Interviewer: What is the target, and where does the antibody sit?

Designer: It is a CUB domain of human Seizure 6-like protein. The antibody Fv covers a face of strands and neighbouring loops. Every structure and binding effect here comes from calculation rather than experiment.

Interviewer: The target sequence is: CGGELSAVAGVVLSPNWPEPYVEGEDCIWKIHVGEEKRIFLDIQFLNLSNSDILTIYDGDEVMPHILGQYLGNSGPQKLYSSTPDLTIQFHSDPAGLIFGKGQGFIMNYIEV

The starting antibody, numbered sequentially along each chain, is: VH: QITLKESGPTLVKPTQTLTLTCTFSGFSYSVDNIDASWIRQPPGKALEWLASIYRIDAKFYNPSLKSRLTVTKDTSKNQVVLTMTNMDPVDTATYYCARMALFRFDYWGQGTLVTVSS VL: DIQMTQSPSSLSTSVGDRVTITCRASQDIRNRLAWYQQKPGKAPKLLIYDASKLYSGVASRFSGSGSGTDFTFTISSLQPEDVATYFCQQYYSRLPTFGQGTKLEIK

Computed backbone of the complex, before any changes:
Amino acid sequence: CGGELSAVAGVVLSPNWPEPYVEGEDCIWKIHVGEEKRIFLDIQFLNLSNSDILTIYDGDEVMPHILGQYLGNSGPQKLYSSTPDLTIQFHSDPAGLIFGKGQGFIMNYIEV
Amino acid sequence: QITLKESGPTLVKPTQTLTLTCTFSGFSYSVDNIDASWIRQPPGKALEWLASIYRIDAKFYNPSLKSRLTVTKDTSKNQVVLTMTNMDPVDTATYYCARMALFRFDYWGQGTLVTVSS
Amino acid sequence: DIQMTQSPSSLSTSVGDRVTITCRASQDIRNRLAWYQQKPGKAPKLLIYDASKLYSGVASRFSGSGSGTDFTFTISSLQPEDVATYFCQQYYSRLPTFGQGTKLEIK
Repeated sequence: CGGELSAVAGVVLSPNWPEPYVEGEDCIWKIHVGEEKRIFLDIQFLNLSNSDILTIYDGDEVMPHILGQYLGNSGPQKLYSSTPDLTIQFHSDPAGLIFGKGQGFIMNYIEV
Repeated sequence: QITLKESGPTLVKPTQTLTLTCTFSGFSYSVDNIDASWIRQPPGKALEWLASIYRIDAKFYNPSLKSRLTVTKDTSKNQVVLTMTNMDPVDTATYYCARMALFRFDYWGQGTLVTVSS
Repeated sequence: DIQMTQSPSSLSTSVGDRVTITCRASQDIRNRLAWYQQKPGKAPKLLIYDASKLYSGVASRFSGSGSGTDFTFTISSLQPEDVATYFCQQYYSRLPTFGQGTKLEIK
């Protein structure tokens, strides 16, 4: 899971989608668009276990700012970056996941 | 540029409660927009993570110390506060606060040495 | 808990020498490893992240490699200002753990 994305649009899915994700995942997606462009992130579905966290950083991995941060069942979100880079981290805790697994997430991004 | 500074007592007696404050300063940085952690380093030993507090006020603690630790934030003072109960001489360490991003620590305070002795 | 075992515990070498420090994780941590430099009486400073990527403003003589359980930190040509303790940190889980450190000195 994770990877680098430079297309003008794309899809980011939780691991195992459409099946629930498992414990011990640490996925990092890095989205890069044109220097004069920004990123619209449409989180269409978002359902996580309370032990698991999704953090959306505005920027690359150097000095990122938190744009959005979610755990549990947060539902859909719409986010706009202020830079041409967006970093998405999904972490499912390897020690804490037992019952009530979250289903995961579906996100779309587009260069804007 | 973010700046972090730890403050609090440098000497505590065994069984007392330690309260440390981390004050964040710098243009565009607020405790509402960052994840922060407390990490300690006993003299000559490895760093040990104590607690983290996330932007969304979620809190996580080192399981071996969880019963003794409380972390909170005060947005009006731009501070993160650590409380550690029932201090013992083995808790003598330099205590750092740090900004956490992607579970790693890119900005650290200068640290404050806390000595626990009679 | 994911334990980090670092070697050597100390190292004494000459200016200009190549320095190699290793870190081993008790389980697969993928590339979720950072290296820090800590000078005496100072806070740690992030040098390397994701096992091999140089943090902003860090000199190019520093490098890292490895994945899974075995990781290596290298200084290609030791400079006098590199005298410090170096340690690794895993961030595969949100319970971060650190290596015990390697004290680097100049002969």

What happens with heavy-chain L102Y and light-chain Y92T?

Designer: The mutant comes out far behind in the prediction. Originally, heavy-chain Leu102 rests against target Tyr57, Glu61, Thr87 and Gln89, while light-chain Tyr92 hydrogen-bonds to target Gly24 and His91. With both replaced, no reliable pose emerges.

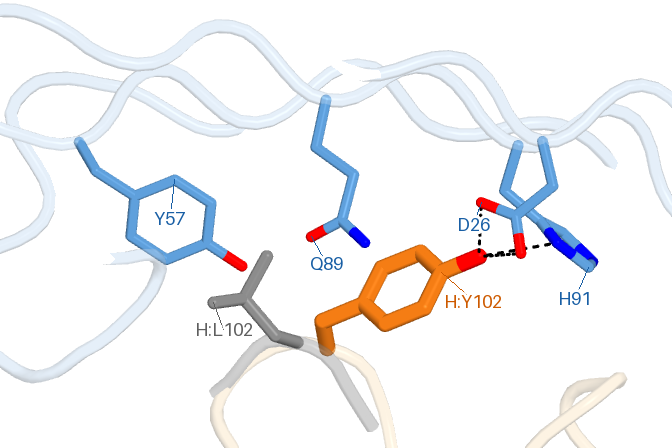
Heavy-chain L102Y, with the old binder overlaid on the new pose, shows the old side chain gray, the new orange, and target Asp26, Tyr57, Gln89 and His91 blue. Only one of the repeated predictions is pictured each time, with dashes for its possible hydrogen bonds; some don't hold up in repeat predictions, and the text doesn't count them.

Interviewer: And heavy-chain N33L, L102M and Y107W?

Designer: They come out behind. In the heavy chain, Leu33 gains a backbone bond to target Ile66 and Trp107 still meets target Met63. But Met102 loses target Thr87, and Arg55 loses its bonds to the backbone of target Ile66 and Leu67.

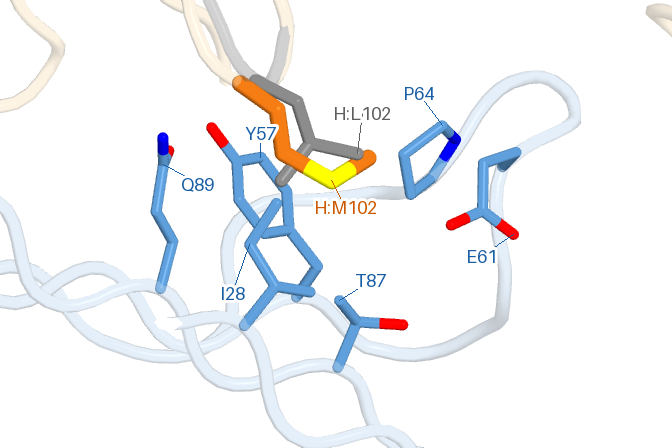
Heavy-chain L102M beside target Tyr57, Glu61, Thr87 and Gln89.

Interviewer: What about heavy-chain R99F with L102Y?

Designer: The prediction puts it behind. Heavy-chain Phe99 trades a hydrogen bond to target Pro64 for contact with target Met63. The new tyrosine bonds to target Asp26 and Gln89 but gives up much of leucine's packing, which may matter more.

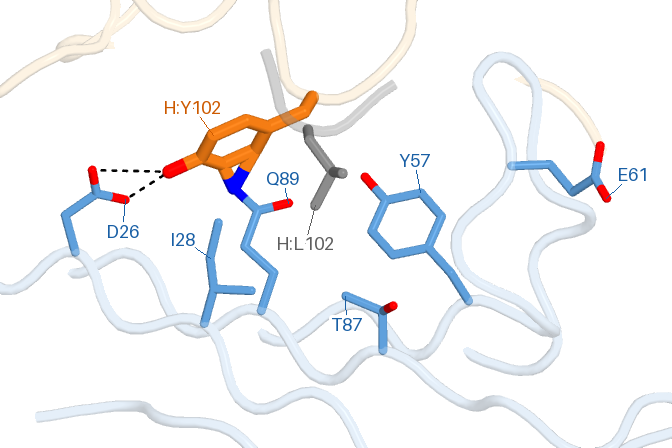
Heavy-chain L102Y among target Asp26, Tyr57, Glu61 and Gln89.

Interviewer: Light-chain R30P, R32W and S93V?

Designer: That mutant falls far behind, without a dependable pose. The original arginines form salt bridges with target Glu25 and Asp26, so removing positive charge from this acidic edge is a plausible cause.

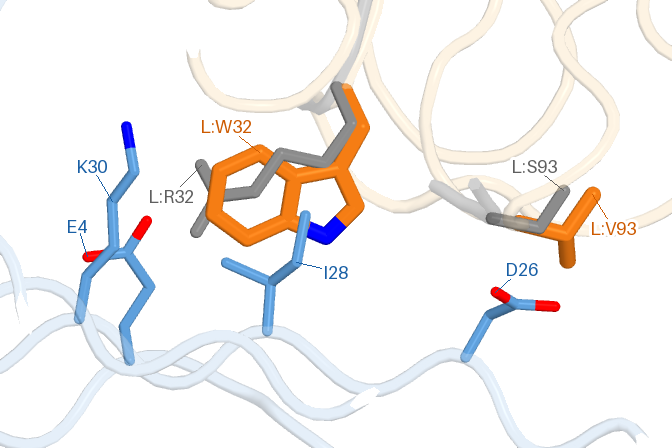
Light-chain R32W and S93V, with the old binder overlaid, near target Asp26, Ile28 and Lys30.

Interviewer: Heavy-chain I56Y with light-chain D50N?

Designer: Far behind in the prediction, with its placement uncertain. Asparagine should ease repulsion from target Glu61, but tyrosine may be too bulky where isoleucine meets target Gln69 and Leu71. The effects cannot be separated.

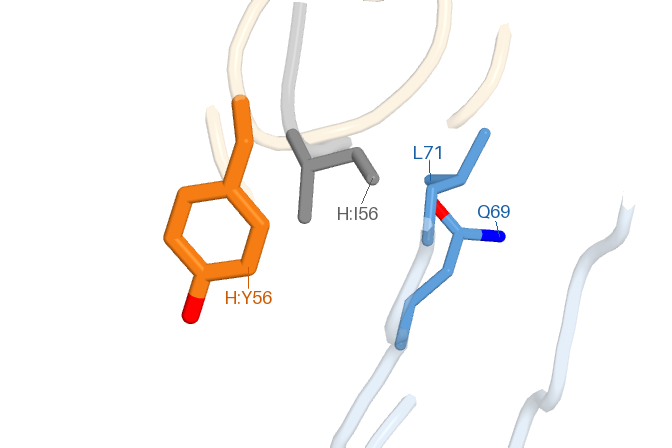
Heavy-chain I56Y beside target Gln69 and Leu71.

Interviewer: Heavy-chain I34M alone?

Designer: It comes out about level and is not kept. Either side chain only grazes target Ile66.

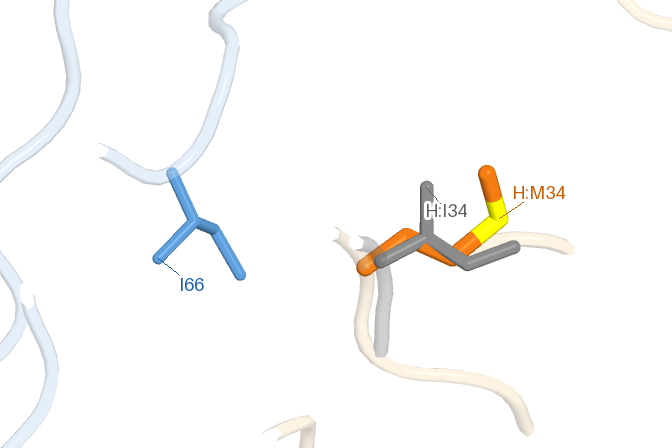
Heavy-chain I34M near target Ile66.

Interviewer: How do heavy-chain R55Y, A101G and L102I fare?

Designer: They come out behind. Glycine loses alanine's packing against target Pro64, while isoleucine reaches Pro64 but leaves target Glu61, Thr87 and Gln89. The tyrosine holds only a backbone bond to target Gln69, and the pose shifts.

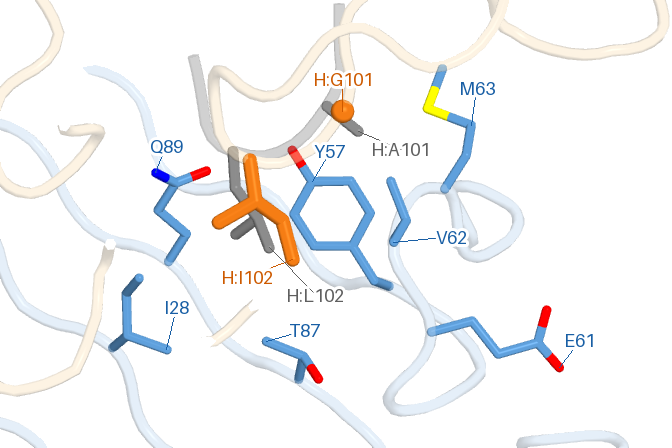
Heavy-chain L102I and A101G near target Tyr57, Glu61, Val62 and Met63.

Interviewer: Heavy-chain D35Y with light-chain S93I and R94K?

Designer: The prediction leaves this far behind, with no trustworthy pose. Heavy-chain Asp35 originally bonds to target Gln69, and light-chain Arg94 engages both target Asp93 and the Ser51 backbone. Lysine keeps the charge but may not reproduce arginine's hydrogen bonds.

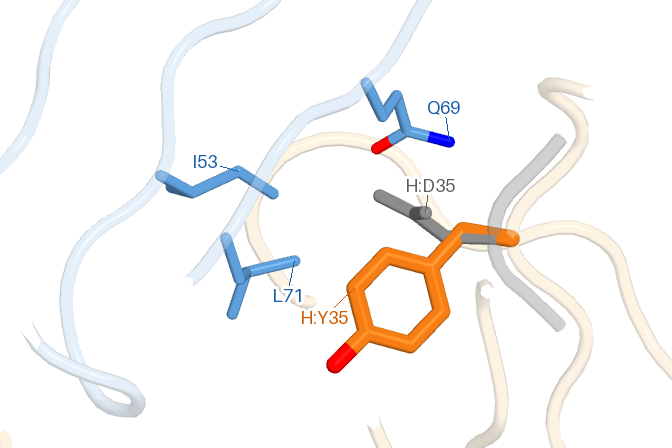
Heavy-chain D35Y, with the old binder overlaid, near target Ile53, Gln69 and Leu71.

Interviewer: And heavy-chain R55Y by itself?

Designer: It comes out slightly ahead and replaces the start as the best design so far. Arginine's bonds to the target backbone at Ile66 and Leu67 go, but the ring lies along target Ile66, Gly68 and Gln69, keeping the backbone bond to Gln69. Glycine leaves a strand exposed, which may suit a flat ring. The earlier setback with this mutation probably involves its companions.

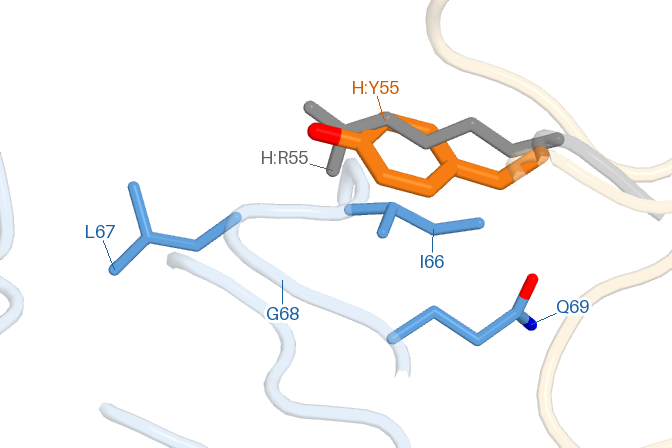
Heavy-chain R55Y beside target Ile66, Leu67, Gly68 and Gln69.

Interviewer: On that design, heavy-chain F103H and Y107M with light-chain S93L?

Designer: This mutant lands behind. The heavy-chain replacements still touch target His91 and Met63, and the leucine meets target Pro94. However, neighbouring light-chain Arg94 loses its salt bridge to target Asp93, a possible cause.

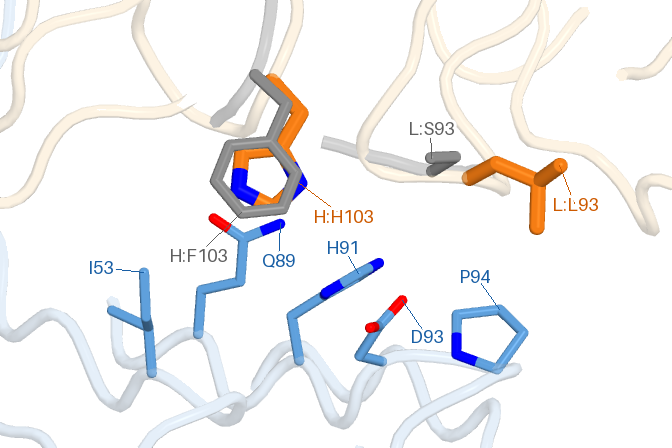
Heavy-chain F103H and light-chain S93L near target His91, Asp93 and Pro94.

Interviewer: Heavy-chain I34V, I56A and F103M?

Designer: Together they come out ahead in the prediction, and all carry forward. Alanine keeps the backbone bond and packing with target Gln69, while heavy-chain Ala58 takes over target Leu71. Methionine preserves contact with target His91, and valine just brushes target Ile66. Less bulk at heavy-chain 56 may let the loop settle, though no mutation is isolated.

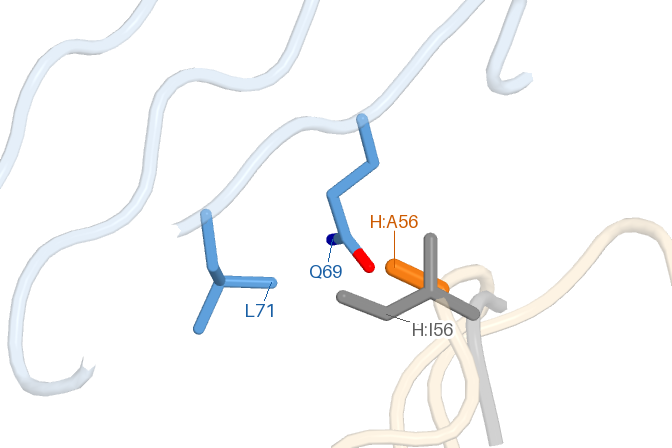
Heavy-chain I56A beside target Gln69 and Leu71.

Interviewer: What of heavy-chain S28Q and M103T?

Designer: The result is roughly a tie, so neither stays. Threonine exchanges packing on target His91 for a hydrogen bond to target Gln89, perhaps an even trade. Heavy-chain 28 makes no lasting contact either way.

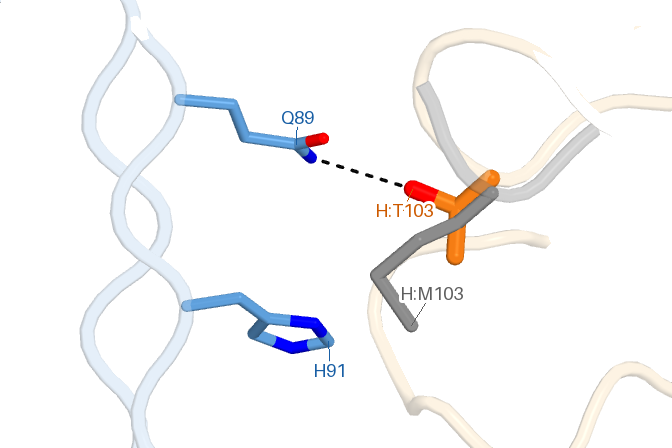
Heavy-chain M103T beside target Gln89 and His91.

Interviewer: Heavy-chain N33M?

Designer: About level, and not adopted. Asparagine scarcely reaches target Ile66, whereas methionine rests on target His65, but hydrogen bonds to target Pro64 and Glu61 disappear elsewhere.

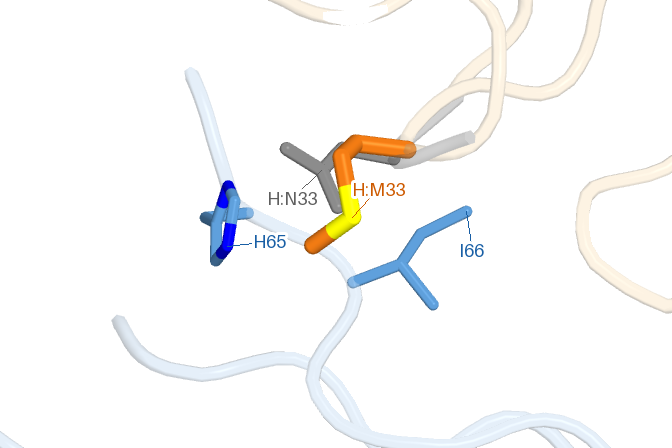
Heavy-chain N33M near target His65 and Ile66.

Interviewer: Light-chain Y91S?

Designer: The prediction hardly moves, so tyrosine stays. It has no stable target contact to lose, and serine only skims target Asp26.

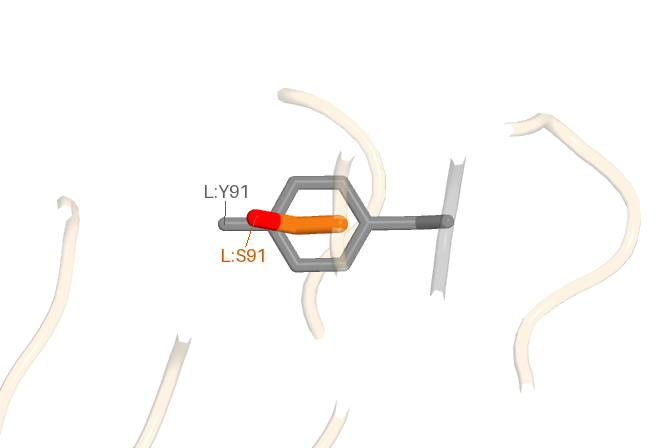
Light-chain Y91S, with no target residue close enough to draw.

Interviewer: Heavy-chain Y54E?

Designer: That comes out behind. Tyrosine covers target Ile53 and Gln69, while glutamate hardly reaches either. A smaller, charged side chain seems a poor partner for the nonpolar isoleucine.

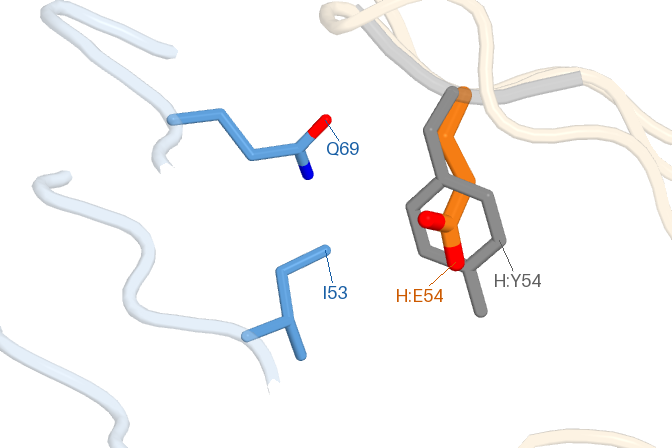
Heavy-chain Y54E beside target Ile53 and Gln69.

Interviewer: Heavy-chain D35H with L102N?

Designer: The pair comes out far behind and cannot be placed reliably. It replaces a hydrogen-bond partner of target Gln69 and puts a polar amide where leucine meets target Tyr57. Either could be responsible.

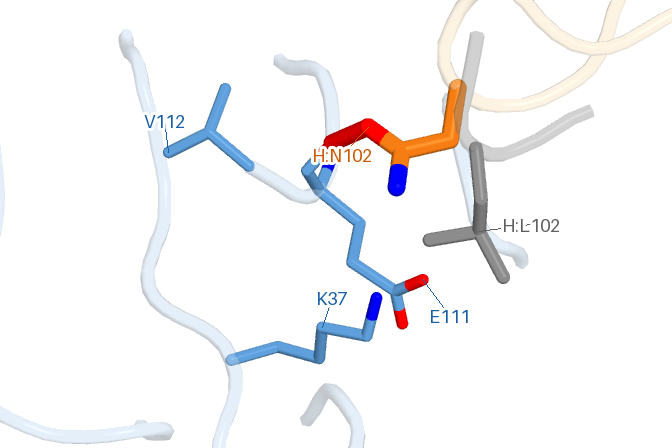
Heavy-chain L102N, with the old binder overlaid, near target Lys37, Glu111 and Val112.

Interviewer: Heavy-chain V31I with light-chain P96Y?

Designer: It comes out ahead in the prediction, becoming the best design so far. Neither position steadily touches the target before or after, so direct contacts do not explain it. Light-chain Ser93 gains a hydrogen bond to target Asp93 and contact with target Pro94, suggesting a loop adjustment, although heavy-chain Arg99 loses its bond to target Pro64.

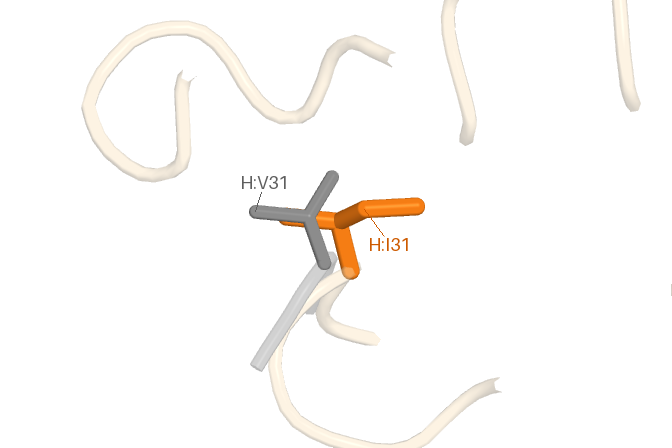
Heavy-chain V31I, with no target residue close enough to draw.

Interviewer: Heavy-chain N33L with light-chain R32N?

Designer: They fall behind the best design so far. The new asparagine hydrogen-bonds to target Asp26 but lacks arginine's salt bridge and packing, which may explain the drop. The leucine finds no steady partner.

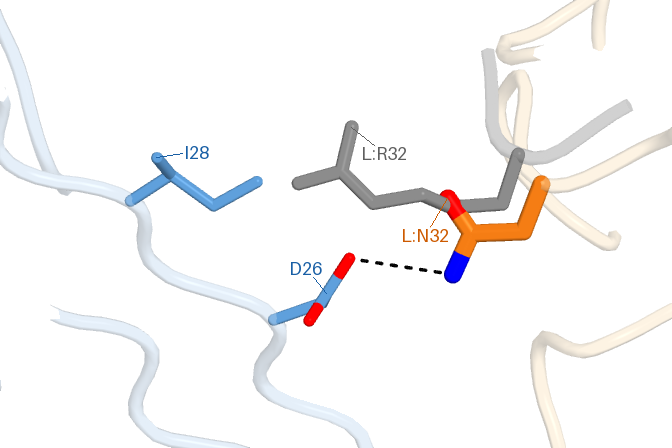
Light-chain R32N beside target Asp26 and Ile28.

Interviewer: Which design is best overall?

Designer: The one with heavy-chain V31I, I34V, R55Y, I56A and F103M plus light-chain P96Y. It comes out far ahead of the start, with a confidently predicted interface. Its sequence is: VH: QITLKESGPTLVKPTQTLTLTCTFSGFSYSIDNVDASWIRQPPGKALEWLASIYYADAKFYNPSLKSRLTVTKDTSKNQVVLTMTNMDPVDTATYYCARMALMRFDYWGQGTLVTVSS VL: DIQMTQSPSSLSTSVGDRVTITCRASQDIRNRLAWYQQKPGKAPKLLIYDASKLYSGVASRFSGSGSGTDFTFTISSLQPEDVATYFCQQYYSRLYTFGQGTKLEIK

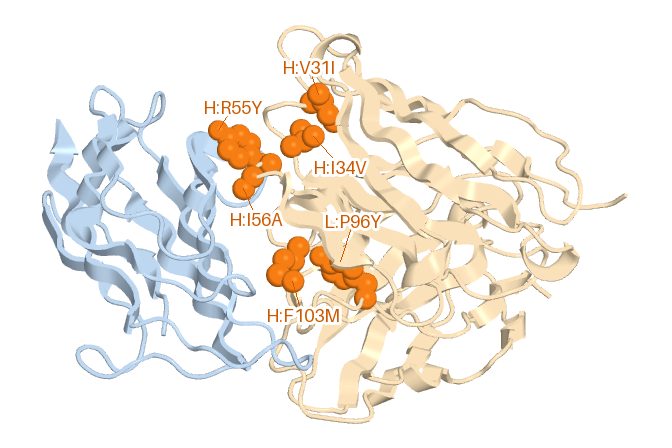
The final complex, with the target pale blue, the antibody pale orange and the changed side chains as orange spheres.

Interviewer: So what does this target want from a binder?

Designer: In the heavy chain, the predictions favor aromatic rings at 54 and 55, covering target Ile53 and the strand from Ile66 to Gln69. Single mutations support both, though only slightly at 55.

The other preferences are inferred from combined mutations. They point to heavy-chain Leu102 against target Tyr57, Asp35 bonding to target Gln69, and a small residue at heavy-chain 56, while heavy-chain 103 accepts methionine or threonine. In the light chain, they favor arginines at 32 and 94 facing target Asp26 and Asp93, and Tyr92 against target Gly24. Heavy-chain Ile31 and light-chain Tyr96 are favored as a pair, apparently indirectly.

The predictions argue against removing those arginines, replacing heavy-chain Leu102, putting rings at heavy-chain 35 or 56, or placing an acid at heavy-chain 54.